# Nanobody substitutions against a Staphylococcaceae ROK family protein

A glutamate on one helix of the target, a ROK family protein from Staphylococcaceae, accepts hydrogen bonds from three side chains of the starting nanobody. All structures and binding outcomes here are computed predictions, and none has been measured.

Target sequence: MQYFVADFFNPNTQLSIIDGQGEIIDQQTVRIEPTQYVNQLAEYIIELSHENHLYHDDIKAIGLNITDIESINYTDSEQLKADLESKFGFSAIVDKDHDTLVKSLVE

Starting nanobody: EVQLQESGGGLVQAGGSLRLSCAASGRTDSIVAMGWFRQAPGKEREFVAEIFFRSGNLYYADSVKGRFTISRDNAKNTVYLQMNSLKPEDTAVYYCAAYAVGDTVKIYWGQGTQVTVSS

Predicted complex (target, then binder):
Amino acid sequence: MQYFVADFFNPNTQLSIIDGQGEIIDQQTVRIEPTQYVNQLAEYIIELSHENHLYHDDIKAIGLNITDIESINYTDSEQLKADLESKFGFSAIVDKDHDTLVKSLVE
Amino acid sequence: EVQLQESGGGLVQAGGSLRLSCAASGRTDSIVAMGWFRQAPGKEREFVAEIFFRSGNLYYADSVKGRFTISRDNAKNTVYLQMNSLKPEDTAVYYCAAYAVGDTVKIYWGQGTQVTVSS
């Protein structure tokens, strides 16, 4: 089972695929439009996962590391989490610290 | 919703060529990628080729690299799979797939088209 981590470092997003031990399998940096963040994030995640021969049933959860959700037109982190879960059909975590996020995902 | 219609399958001699087509209809503005999978009798469905619409990036299974080419007609939401230097192990039902990002991420499948390569 693998996990996705998106680290938002405005204006860039670093996408990582990690395993159950938190080890990075693959990684790339992309630029996502703030007004279309969840949709474009989904597109990039699909491409990175397929490049690694991973499909929906291979991914357990996604984590988004973001300090300022207003920079992607959100004011409620629970709504952002819900939108991510609705978009992907699996669990999502929104947090402000990469290491905390990874620990929460892989537990 | 998205509907996919495949065509172009058939019987061909080893070393020959075929071109598969897949036309998408319905809410095609949400499609971000289209591609091909195949399934031989008694085997799991396996990835063959894929094109991502925004990036233009193409991906191929190792077993078909250099022999198969995926392409897209942007105006018609149609993708093609040009299959050259066909081998008996390419015999399978070929399925078109489309990945859409609408309210949710969804995968849509065509009905499949049979490709049979005789030795």

Numbering is sequential along each chain, without an antibody scheme. The glutamate is target Glu47, and its partners are binder Ser55, Asn57 and Tyr59 in CDR2. Binder CDR3 reaches across to target Lys87 on another helix. Each mutant is made from and compared with the template, the best design so far, and its substitutions are kept only if it becomes the new template.

## Mutant 1

Phe52Val with Arg54Asn and Val105Asn, assessed against the target, gives a large predicted loss in affinity. In the template, binder Phe52 lies against target Ile46, Glu47 and His50, binder Arg54 forms a salt bridge with target Glu43, and binder Val105 contacts target Ile46 and Lys87. The mutant cannot be placed reliably, perhaps because it gives up both nonpolar surface and a charge pair.

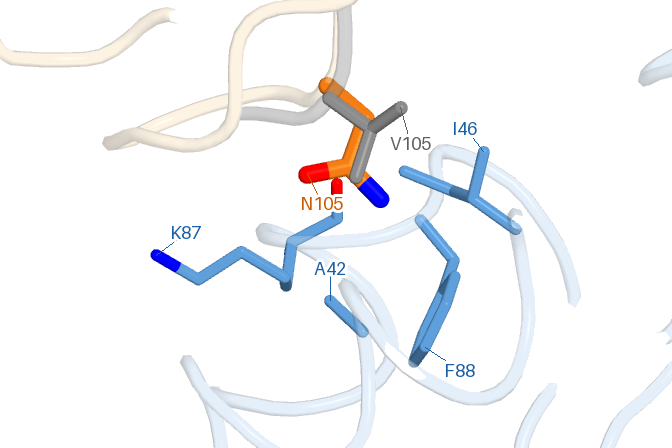
Val105Asn, laid onto the template's pose, near target Ala42, Ile46, Lys87 and Phe88, with the old side chain gray, the new one orange and target residues blue. Dashes in these pictures mark polar contacts in a single prediction; some don't hold up in repeat predictions, and the text doesn't count them.

## Mutant 2

Phe52Leu with Tyr99Phe and Gly102Lys appears highly detrimental to predicted binding. No dependable pose emerges. Binder Phe52 and Tyr99 both meet target His50 in the template, and Gly102 makes a backbone hydrogen bond to target Lys87. Losing the ring at 52 or bringing two lysines together could each contribute.

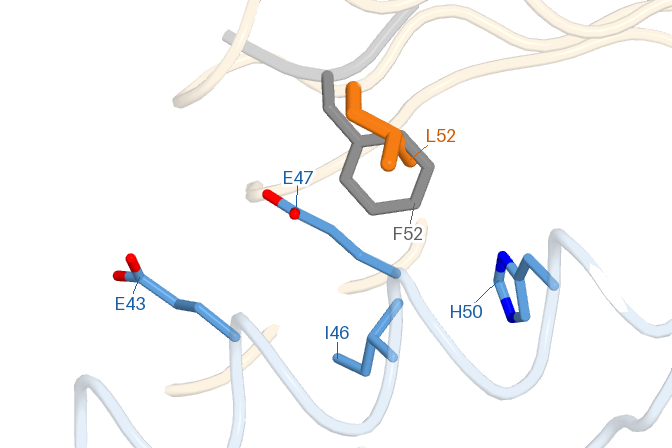
Phe52Leu with target Glu43, Ile46, Glu47 and His50.

## Mutant 3

Binding after Arg54Gly and Tyr59Phe is predicted to be reduced. Glycine forfeits the salt bridge to target Glu43. Phenylalanine still rests on target Glu47 and Glu51 but has no hydroxyl to bond with Glu47. Together, these CDR2 losses suggest that the acidic helix favors polar partners.

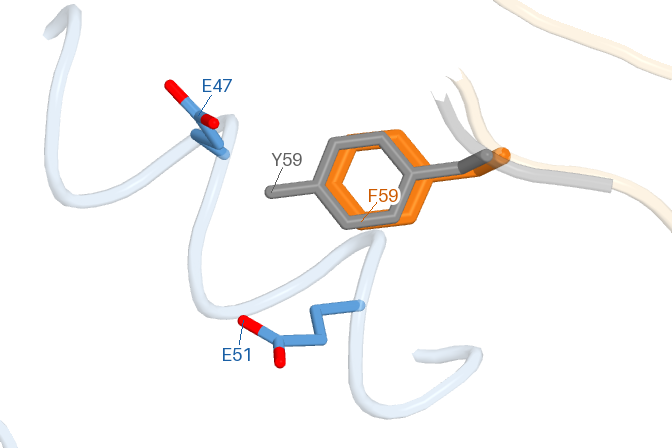
Tyr59Phe with target Glu47 and Glu51.

## Mutant 4

The CDR3 pair Gly102His and Thr104Val brings a computed loss in affinity. Histidine keeps the backbone bond to target Lys87, and valine, like threonine, only grazes target Ser86 and Lys87. Binder Val105 even adds a contact with target Phe88, so the contacts do not explain the loss.

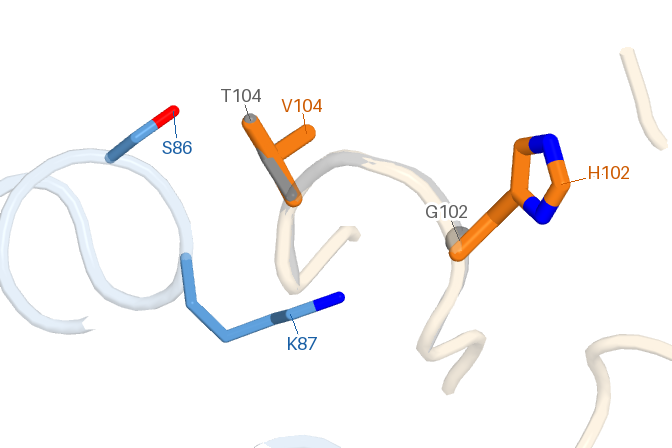
Gly102His and Thr104Val with target Ser86 and Lys87.

## Mutant 5

Ala33Ser with Tyr99Trp and Gly102Ala appears beneficial to predicted binding, and this mutant becomes the template. Where the CDR3 tyrosine meets only target His50, the larger indole spans target Ile46, His50 and Tyr55. Binder Ala102 retains the backbone bond to target Lys87, and binder Asp103 adds another. Position 33 in CDR1 has no lasting contact in either form. The broader ring is a plausible cause, though it is not tested alone.

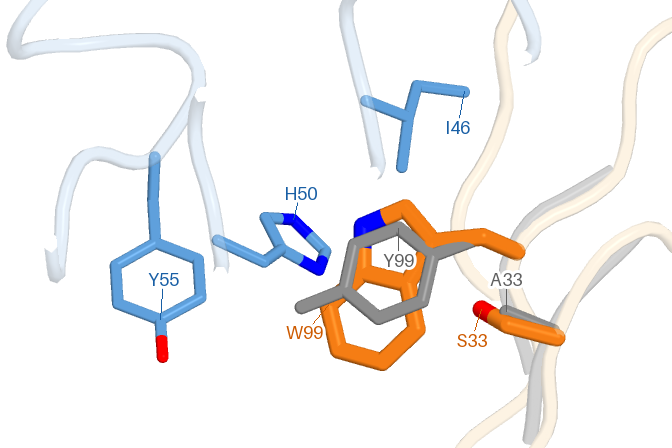
Tyr99Trp and Ala33Ser with target Ile46, His50 and Tyr55.

## Mutant 6

After Phe52Arg, Ala102Ser and Asp103Lys, modelled binding is sharply reduced. Arginine forms a salt bridge with target Glu51 but leaves target Ile46 and His50, and all three CDR2 hydrogen bonds to target Glu47 disappear. Binder Ser102 keeps its backbone bond to target Lys87, while binder Lys103 does not. The new charge pair seems a poor exchange for these contacts.

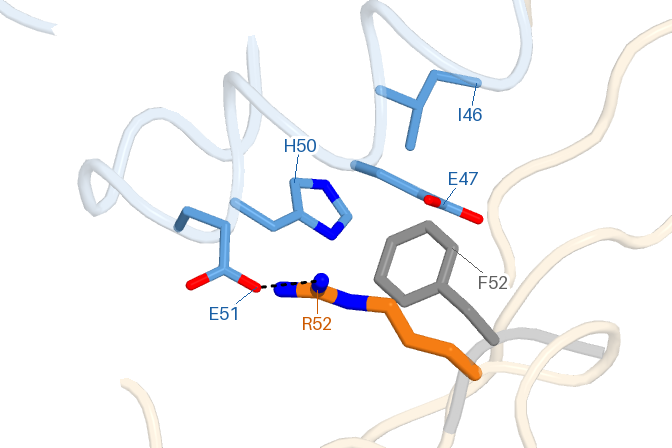
Phe52Arg with target Ile46, Glu47, His50 and Glu51.

## Mutant 7

Tyr59Gly with Ala102Gly and Val105Arg gives a predicted loss in affinity. Binder position 59 lets go of target Glu47 and Glu51. Arginine reaches target Asp57 and Phe90 in place of Ile46 and Lys87, and the backbone bonds from binder positions 102, 103 and 105 to Lys87 all vanish. The long side chain may unseat CDR3.

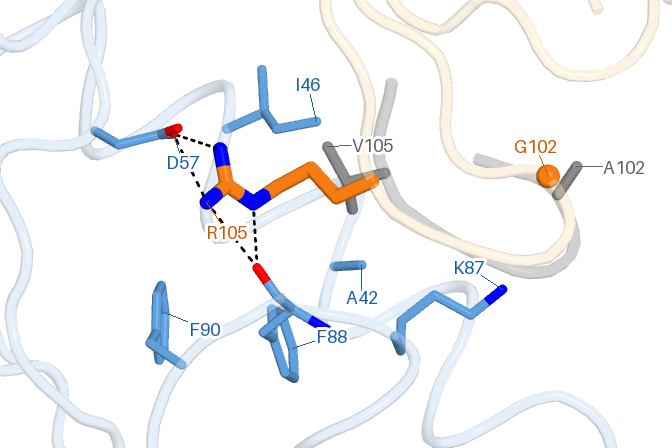
Val105Arg and Ala102Gly with target Ile46, Asp57, Lys87 and Phe90.

## Mutant 8

Phe52Tyr with Ser55Asn and Thr104Tyr looks strongly detrimental in the prediction. Binder Tyr52 gains hydrogen bonds to target His50 and the Ile46 backbone but no longer packs against His50. Binder Asn55 still bonds to target Glu47, and binder Tyr104 settles against target Lys87. Binder Val101 loses target Asn39, and binder Asp103 its bond to Lys87. The contacts hardly account for so large a drop, though burying a hydroxyl at 52 may be costly.

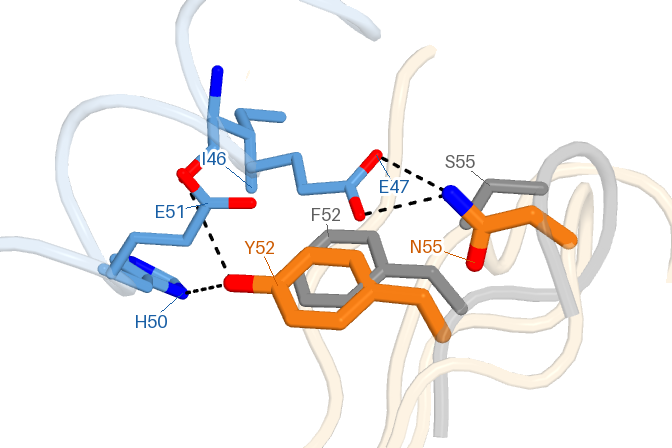
Phe52Tyr and Ser55Asn with target Ile46, Glu47, His50 and Glu51.

## Mutant 9

With Lys106Thr and Ile107Val, binding is predicted to improve, and the mutant becomes the template. Neither CDR3 position has a persistent target contact before or after, so the interface offers no explanation. An indirect effect on loop shape is possible.

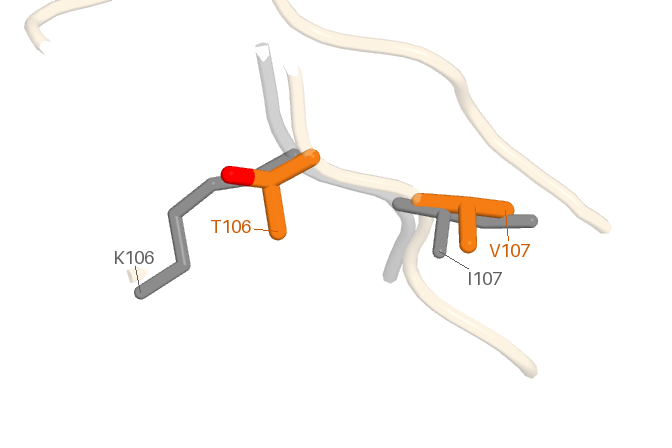
Lys106Thr and Ile107Val, with no target residue near enough to be drawn.

## Mutant 10

Ser55Phe with Asn57Thr and Val105Leu shows a steep computed loss in affinity. The first two substitutions each remove a hydrogen bond to target Glu47, probably leaving its carboxylate underserved. Leucine keeps target Ile46 and the backbone bond to Lys87 but trades packing on Lys87 for Phe88. Binder Val101 also slips off target Asn39 and Lys87.

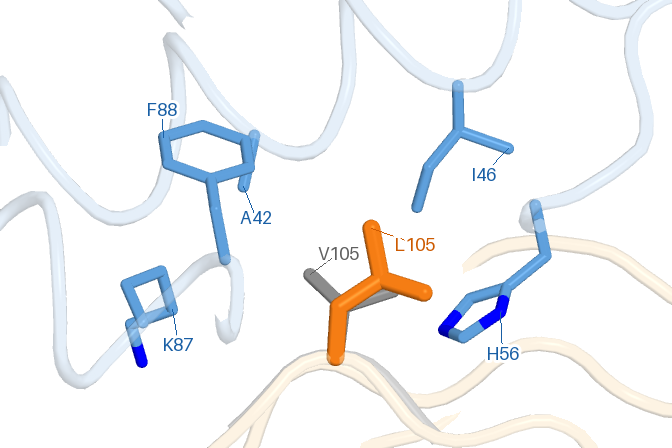
Val105Leu with target Ala42, Ile46, Lys87 and Phe88.

## Mutant 11

Arg54Tyr with Asn57Lys and Ala102Trp appears very unfavorable for predicted binding. Tyrosine lies across target Gln40, Glu43 and Tyr44 but cannot keep the Glu43 salt bridge. Lysine replaces a hydrogen bond to target Glu47 with a salt bridge, and tryptophan preserves the backbone bond to target Lys87. Binder Val101 loses target Asn39 and binder Val105 stops packing against Lys87, suggesting that the added bulk disturbs the fit.

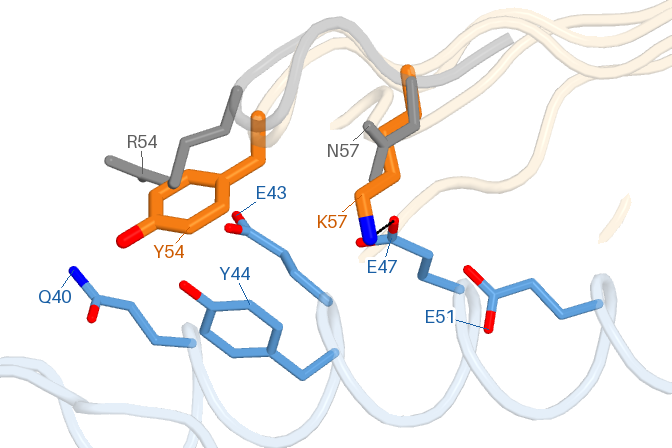
Arg54Tyr and Asn57Lys with target Gln40, Glu43, Tyr44 and Glu47.

## Mutant 12

Binding after Trp99Ser, Val101Trp and Val105Glu is expected to fall greatly. Serine merely brushes target His50, abandoning Ile46 and Tyr55. Binder Trp101 covers target Ala42, Ile46, Lys87 and Phe88 and bonds to the Lys87 backbone, while glutamate turns from Ile46 and Lys87 to bond with His50. Binder Ala102 loses its Lys87 bond too. A ring at 101 apparently cannot offset these losses.

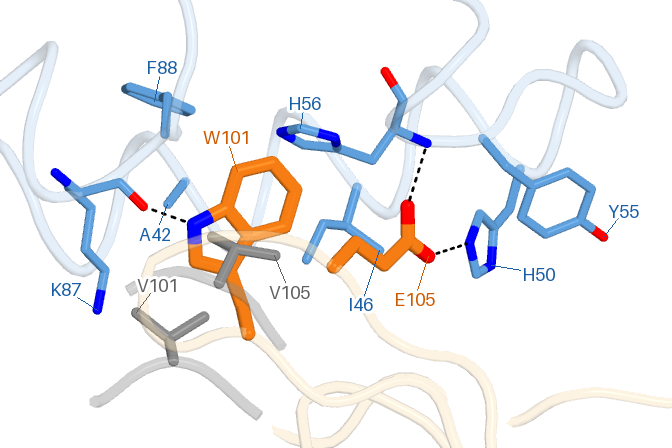
Val101Trp and Val105Glu with target Ala42, Ile46, His50, Lys87 and Phe88.

## Mutant 13

Phe52Asn with Asp103Tyr and Val105Leu gives a large modelled loss in affinity and no trustworthy pose. Binder Asp103 only skims target Ser86 and Lys87 in the current template. Leucine at 105 still allows a pose in mutant 10, so suspicion falls more on the missing ring over target Ile46 and His50.

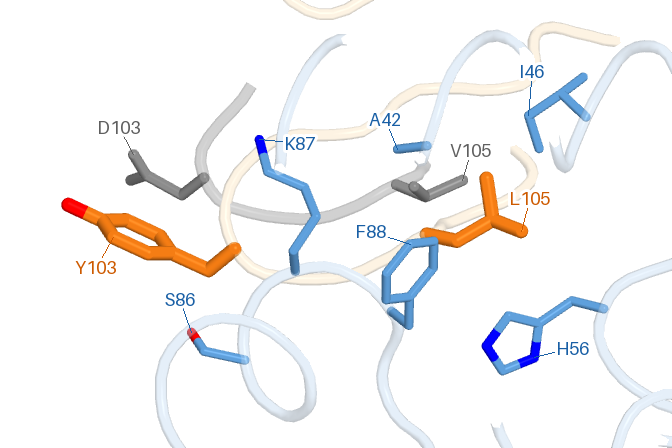
Val105Leu and Asp103Tyr with target Ile46, Ser86, Lys87 and Phe88.

## Mutant 14

Phe52His with Ser55Tyr and Val105Glu appears severely detrimental to computed binding. The complex is too uncertain to read new contacts. Both of the template's partners for target Ile46 at 52 and 105 become polar, and a small donor to target Glu47 becomes bulky; any of these may matter.

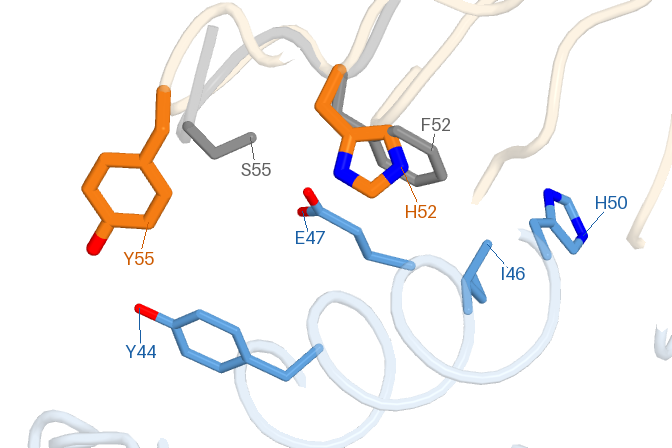
Phe52His and Ser55Tyr, laid onto the template's pose, with target Tyr44, Ile46, Glu47 and His50.

## Mutant 15

Following Asn57Gly and Trp99Ile, predicted binding is reduced. Glycine drops a hydrogen bond to target Glu47. Isoleucine keeps target Ile46 but misses His50 and Tyr55, and binder framework Phe37 also leaves target Tyr55. This patch seems to suit a broad ring better than a branched chain.

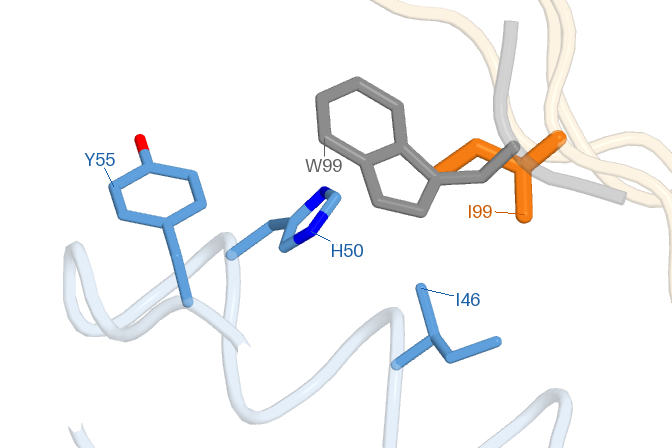
Trp99Ile with target Ile46, His50 and Tyr55.

## Mutant 16

Phe52Glu with Tyr59Asn brings a major predicted loss in affinity. Glutamate gives up target Ile46 and His50 and sits close to target Glu47 and Glu51, where repulsion is likely. Asparagine falls short of Glu47, and binder Ser55 and Asn57 lose their bonds to it as well.

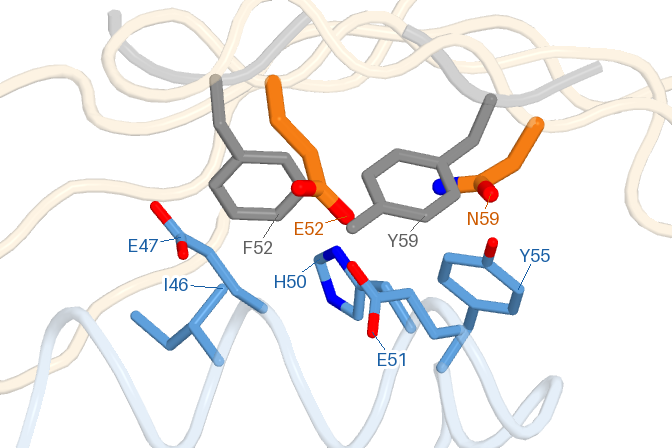
Phe52Glu and Tyr59Asn with target Ile46, Glu47, His50, Glu51 and Tyr55.

## Best design

Mutant 9 is the best overall, carrying Ala33Ser, Tyr99Trp, Gly102Ala, Lys106Thr and Ile107Val. It is predicted to bind far better than the starting nanobody, with a confidently modelled interface.

Final sequence: EVQLQESGGGLVQAGGSLRLSCAASGRTDSIVSMGWFRQAPGKEREFVAEIFFRSGNLYYADSVKGRFTISRDNAKNTVYLQMNSLKPEDTAVYYCAAWAVADTVTVYWGQGTQVTVSS

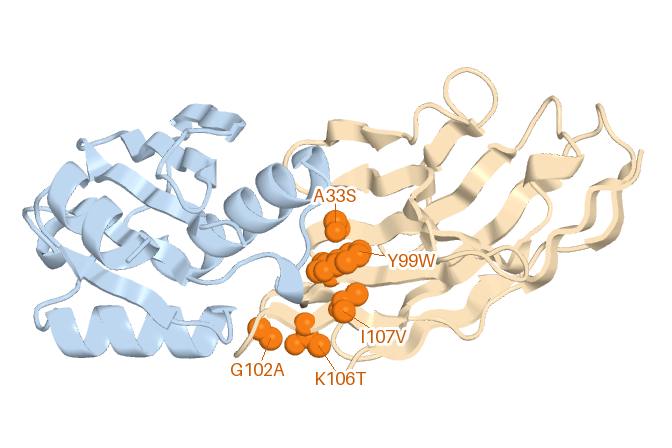
The whole final complex, with the target pale blue, the binder pale orange and side chains that differ from the start as orange spheres.

## What the target wants

Every mutant combines substitutions, so preferences at single positions are inferences. The predictions favor aromatic cover for target Ile46 and His50: phenylalanine at binder 52, and tryptophan at 99, which also reaches target Tyr55. Every mutant that replaces Phe52 is predicted to bind far worse, even with tyrosine.

Along the acidic helix, they favor binder Arg54 opposite target Glu43, and the donors Ser55, Asn57 and Tyr59 around target Glu47. Binder Glu50 supplies a hydrogen bond to target His50 but is never varied. Against target Lys87, they favor compact CDR3 side chains, Val101, Ala102 and Val105, with the last two bonding through their backbones.

The predictions argue against charge at binder 52 or 105, extra bulk at 55 or 102, a smaller residue at 99, and new contacts gained at the expense of the hydrogen bonds to target Glu47 and Lys87.